Design review of a nanobody against a Jannaschia DUF4387 domain-containing protein

Target sequence: MSELGQIVERIRSKNAGPFWITIDIFCNADGYERVVVIPTEVFAERLRASGLKRFDLPELNVVKISLPRPQIQGSARDRDMHGAALANVLTGMPVL

Starting nanobody sequence: QVQLQESGGGLVQPGGSLRLSCAASGSIRPIQYAGWYRQAPGKQREPVAISSNRGRTLYAEPVKGRFTISRDNAQNKVYLQMNSLKPEDTAVYYCWLQEAGSTRSSWGQGTQVTVSS

Predicted structure:
Amino acid sequence: MSELGQIVERIRSKNAGPFWITIDIFCNADGYERVVVIPTEVFAERLRASGLKRFDLPELNVVKISLPRPQIQGSARDRDMHGAALANVLTGMPVL
Amino acid sequence: QVQLQESGGGLVQPGGSLRLSCAASGSIRPIQYAGWYRQAPGKQREPVAISSNRGRTLYAEPVKGRFTISRDNAQNKVYLQMNSLKPEDTAVYYCWLQEAGSTRSSWGQGTQVTVSS
Repeated sequence: MSELGQIVERIRSKNAGPFWITIDIFCNADGYERVVVIPTEVFAERLRASGLKRFDLPELNVVKISLPRPQIQGSARDRDMHGAALANVLTGMPVL
Repeated sequence: QVQLQESGGGLVQPGGSLRLSCAASGSIRPIQYAGWYRQAPGKQREPVAISSNRGRTLYAEPVKGRFTISRDNAQNKVYLQMNSLKPEDTAVYYCWLQEAGSTRSSWGQGTQVTVSS
């Protein structure tokens, strides 16, 4: 079983304002076909997230995931590190 | 809304075969992706086989060469032919599909497959 991080070109997470985190999964053409078939619910379960939105961008070979920011005690830096941790959680996802 | 119903599970001896069926009904748009997941006791749900709308099939490594996914678009059915079954294949098998133009999935209730002497 391959892991998501082994088959994609890049996973980027960033804050989208104070209330949202956006994760972009950048693929080549083969990787996109393997990633796009992952159900949205499987991403949500992996991220332990509710309210997840998903956008499949086949012309760019990108799957985009947006989720509400969890409430995090601490500084803005702590919130930024939490977003990076979410991208790392995705890198270990099993992929066919 | 699409409703999925699995059938064909049961008890089988090691080395045996089963064919799972998944019937899709309700307000059905063209199916973009369809597949099978399984969950063994105490484990997380894992993908088994997925059929894409471009004719590509993807299989988990432990089932390659033993399992075959297929679709009957005229009857809105998805199948999983399972050959050379092993005790490790014991799980509840779930049908899954995603309609074209949707990012939301439909899941079946699951059918039990038990491989044991």

The site runs from the target's Val37 and Pro39 into the helix bearing Thr40, Glu41 and Val42, and takes in the terminal Leu96. The nanobody meets it with CDR1, CDR2, CDR3 and framework residues, including Tyr37 and Trp107 against target Pro39. Numbering is sequential along each chain, with no antibody scheme, and every replacement is in the binder. All structures and binding effects here are model predictions, not experimental findings.

The first candidate is R104S, at a CDR3 arginine with no stable contact. The prediction is parity with the starting design. Ser104 only grazes target Glu41, so little seems lost or gained.

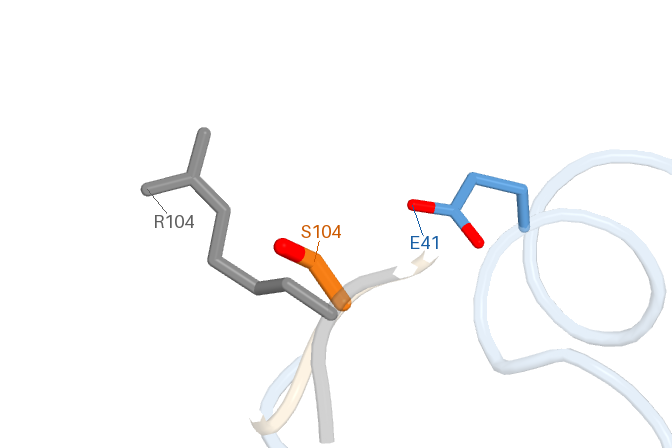
R104S beside target Glu41, with the old side chain gray, the new one orange and the target blue. Dashes in these pictures mark polar contacts in a single prediction; only those that persist from model to model count as bonds in the text.

N53P replaces a CDR2 asparagine that does not engage the target. Its predicted effect on binding is neutral. Proline makes no lasting contact either, and the loop apparently tolerates its rigid backbone.

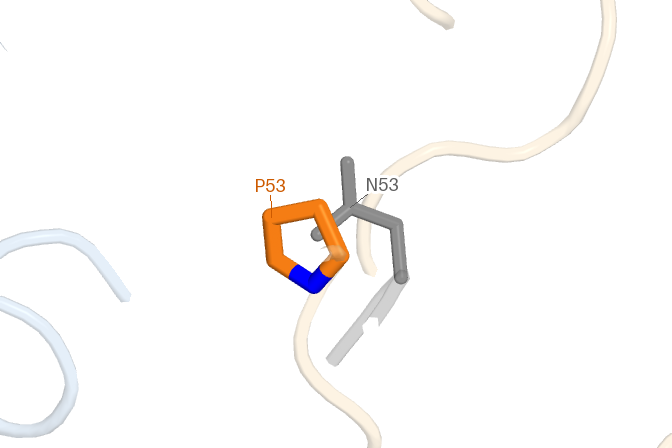
N53P, with no target residue close enough to draw.

Y59F removes the hydroxyl from a CDR2 tyrosine that brushes target Leu96. After it, computed affinity is about the same. The faint contact disappears, suggesting that it contributes little.

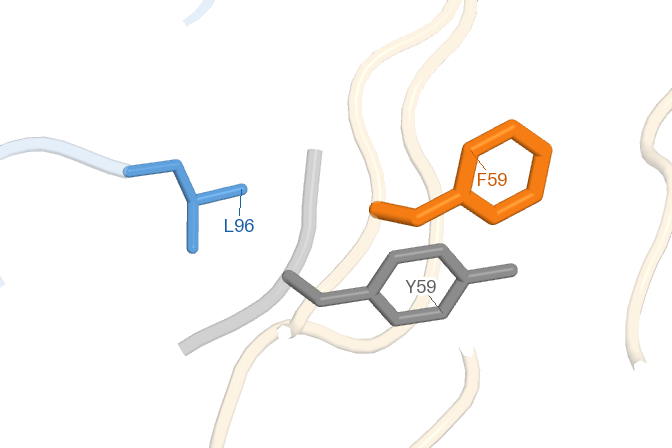
Y59F with target Leu96.

The next candidate combines Y33L, at a CDR1 ring lying against target Val36 and Val37, with R56Q, at a CDR2 arginine paired with target Asp30. It is predicted to bind about as strongly as before. Leu33 retains only Val37, Gln56 loses the salt bridge, and framework Pro47 picks up target Met1. The lost contacts may be dispensable, or the changes may offset each other.

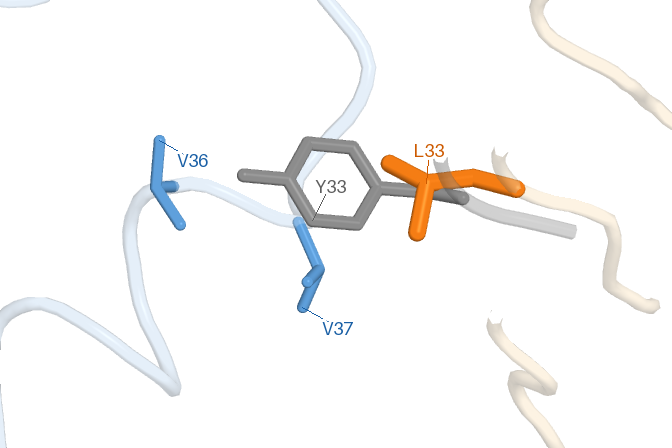
Y33L with target Val36 and Val37.

L58F enlarges a CDR2 leucine touching target Arg34 and Leu96, while Q98Y replaces a CDR3 glutamine grazing target Asp56. Should both be made, recognition is expected to deteriorate. Phe58 keeps only Leu96, Tyr98 adds nothing, and binder Thr103 loses its backbone hydrogen bond to target Thr40 and its contact with target Arg54. Either ring could be disturbing the fit, and the starting design remains the incumbent.

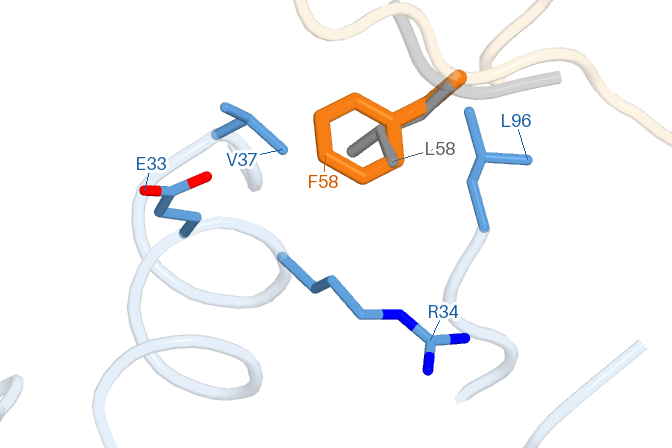
L58F with target Glu33, Arg34, Val37 and Leu96.

Y33L, at the ring against target Val36 and Val37, now comes with S105A, at a CDR3 serine hydrogen-bonded to target Glu41. The pair gives a predicted affinity gain and becomes the incumbent. Leu33 holds Val37, and Ala105 bonds to Glu41 through its backbone. Framework Gln44 and Pro47 reach target Pro94, and Pro47 also meets Val95, although the Arg56 bridge to target Asp30 and the Thr103 contact with target Arg54 lapse. The earlier tie with Y33L hints that alanine helps the binder settle, but neither replacement is isolated.

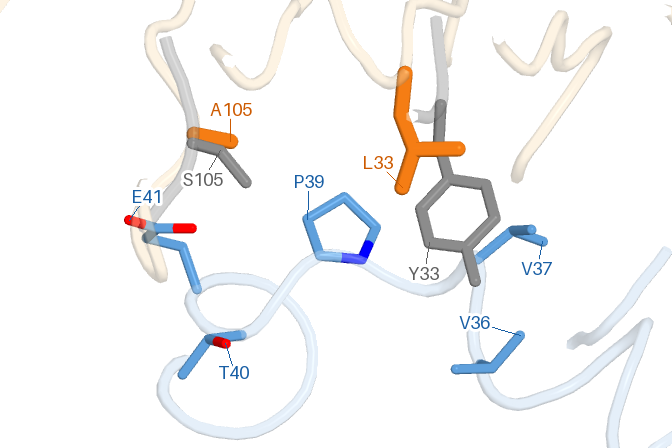
S105A and Y33L with target Val36, Val37, Pro39, Thr40 and Glu41.

A105L enlarges the alanine whose backbone bonds to target Glu41. Judged against the incumbent, the effect is a large reduction in predicted binding. The complex can no longer be modelled reliably. Leucine probably has too little room near target Pro39 and Glu41.

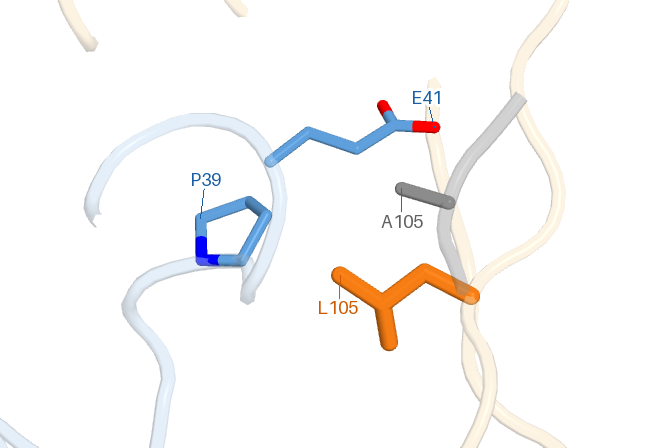
A105L with target Pro39 and Glu41.

R104K changes an arginine that, in this incumbent, forms a salt bridge with target Glu41, and A105G trims the alanine bonded to the same glutamate. After both, predicted affinity is lower. Gly105 keeps the backbone bond, but Lys104 scarcely reaches Glu41 and the binder shifts. Framework Tyr37 leaves target Val42, and Gln44 leaves target Arg46 and Pro94. The lost bridge or glycine's flexibility could be responsible.

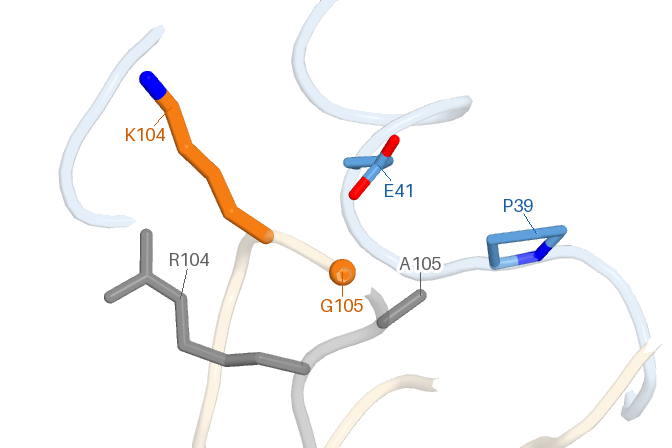
A105G and R104K with target Pro39 and Glu41.

L33V shortens the leucine resting on target Val37. Following it, modelled binding is about as strong as before. Valine still reaches Val37, which seems sufficient. Binder Arg56 regains target Asp30, while the Ala105 backbone bond and some framework contact with target Pro94 and Val95 drop away.

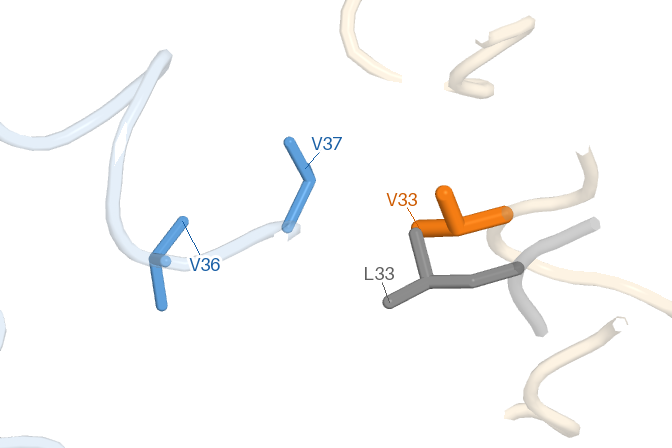
L33V with target Val36 and Val37.

I50F puts a ring in place of the CDR2 isoleucine touching target Val37 and Leu96. With it, recognition is expected to deteriorate. Phe50 touches both residues and Leu58 regains target Arg34, but Gln44 loses target Arg46 and Pro94, and Pro47 loses Val95. The extra bulk may lever the framework away.

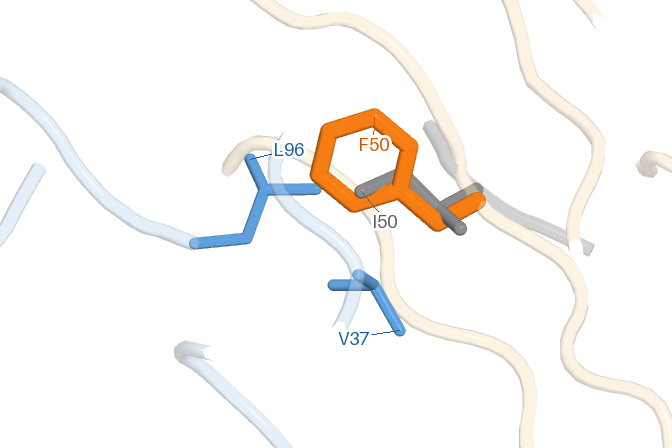
I50F with target Val37 and Leu96.

N53S and Q98R alter CDR2 and CDR3 residues that currently lack any firm contact. The prediction is parity, so the incumbent stays. Ser53 remains unengaged, Arg98 brings its positive charge near target Arg54, and framework contact with target Pro94 and Val95 thins. Any repulsion is apparently mild or compensated.

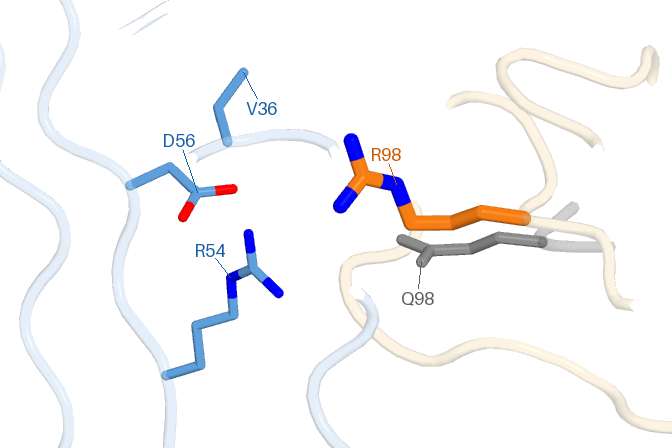
Q98R with target Val36, Arg54 and Asp56.

R104W replaces the arginine salt-bridged to target Glu41. Its effect is a large improvement in predicted binding, and it becomes the incumbent. Trp104 lies against target Thr40, Glu41, Ala44 and Leu52, and neighbouring Thr103 now rests against Thr40. The broad indole probably buries a largely nonpolar patch that serine, lysine and arginine leave uncovered, outweighing the lost charge pair.

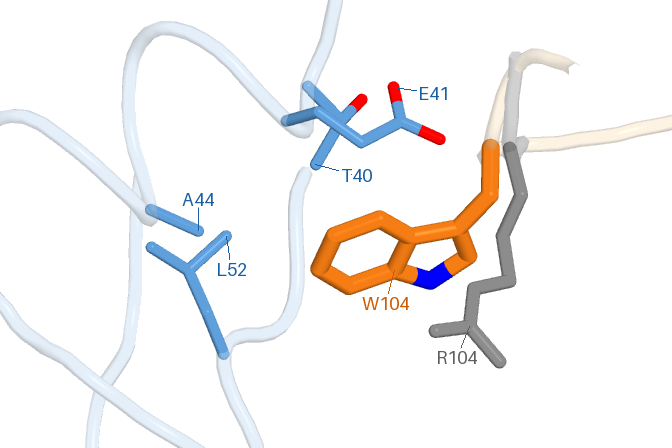
R104W with target Thr40, Glu41, Ala44 and Leu52.

R54M replaces the binder's CDR2 arginine paired with target Glu33, and A105V adds branching where the backbone bonds to target Glu41. After both, computed affinity is far lower. No dependable bound arrangement emerges. Crowding at position 105 would fit the leucine result, though losing the arginine may also contribute.

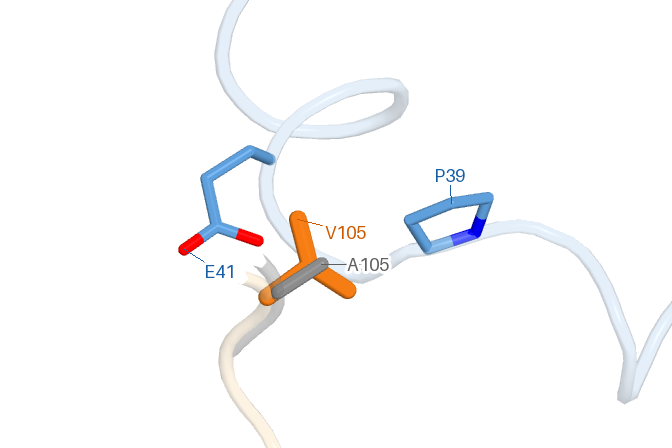
A105V with target Pro39 and Glu41.

I50S shrinks the isoleucine against target Val37 and Leu96, and Y59W enlarges the tyrosine skimming Leu96. This candidate is predicted to bind about as strongly as the incumbent and is not carried forward. Ser50 keeps only Val37, Trp59 stays marginal, and framework Glu46 loses target Met1. Position 50 seems to accept shrinking more readily than enlargement, unless Trp59 masks a cost.

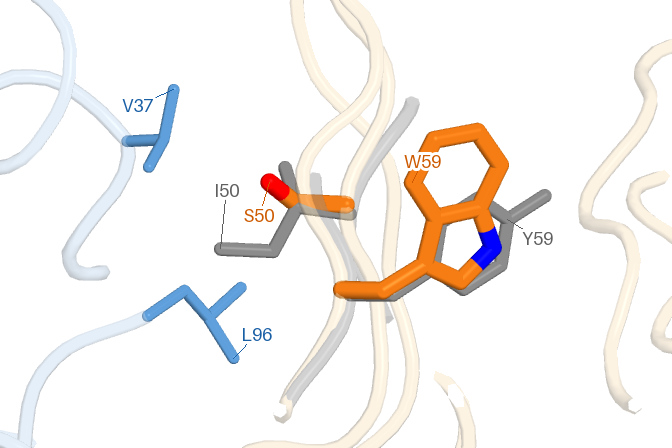
I50S and Y59W with target Val37 and Leu96.

R56A removes an arginine now paired with target Glu33, and T103I replaces the CDR3 threonine that rests on target Thr40 and bonds to it through the backbone. Should both be made, predicted recognition deteriorates. Ala56 has no partner, while Ile103 keeps the backbone bond but trades Thr40 packing for target Arg54. Since R56Q was tolerated earlier, T103I is a plausible cause, although Arg56 then had a different partner.

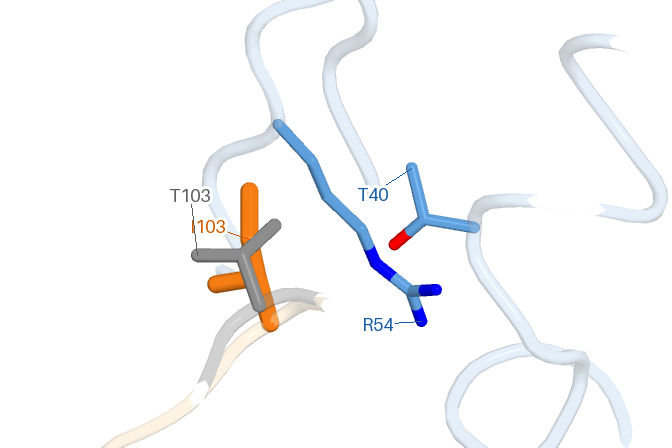
T103I with target Thr40 and Arg54.

S52I in CDR2 and Q98K in CDR3 replace residues with no persistent contact. Together they give a predicted affinity gain and become the incumbent. Ile52 joins Leu33 and Ile50 around target Val37, Lys98 remains unengaged, and framework Arg45 loses its salt bridge to target Glu45. Added nonpolar burial is the likelier explanation, but the replacements are not tested separately.

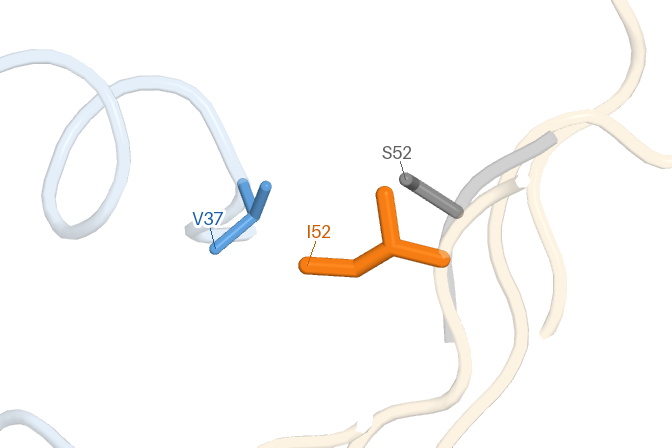
S52I with target Val37.

The best design overall carries Y33L, S52I, Q98K, R104W and S105A. It has a confidently modelled interface and is predicted to bind far better than the start.

Final nanobody sequence: QVQLQESGGGLVQPGGSLRLSCAASGSIRPIQLAGWYRQAPGKQREPVAISINRGRTLYAEPVKGRFTISRDNAQNKVYLQMNSLKPEDTAVYYCWLKEAGSTWASWGQGTQVTVSS

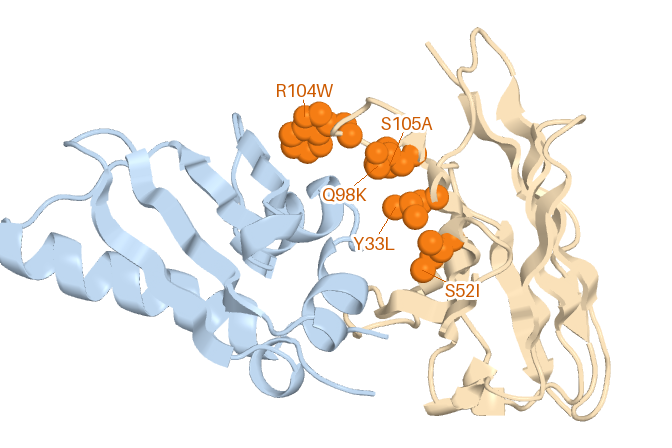
The final complex, with the target pale blue, the binder pale orange and the side chains that differ from the start as orange spheres.

Against this target, the predictions favor nonpolar coverage with a close CDR3 fit. The clearest preference is tryptophan at binder position 104, over target Thr40, Glu41, Ala44 and Leu52. Beside it, they favor a small residue at 105, with alanine the best supported, and keeping Thr103, these two forming backbone bonds to Glu41 and Thr40 respectively. Target Val37 suits aliphatic side chains at binder positions 33, 50 and 52, with Ile50 and Leu58 also covering target Leu96. Binder Tyr37, Trp96 and Trp107 surround target Pro39, and Pro47 meets the target's chain ends, though none of these is varied.

Binder positions 53 and 59 look permissive, and salt bridges appear secondary, although the final design pairs Arg56 with target Glu33. The predictions argue most strongly against bulk at 105, and also against phenylalanine at 50. The paired replacements warrant caution with glycine at 105, isoleucine at 103 and aromatic rings at 58 or 98.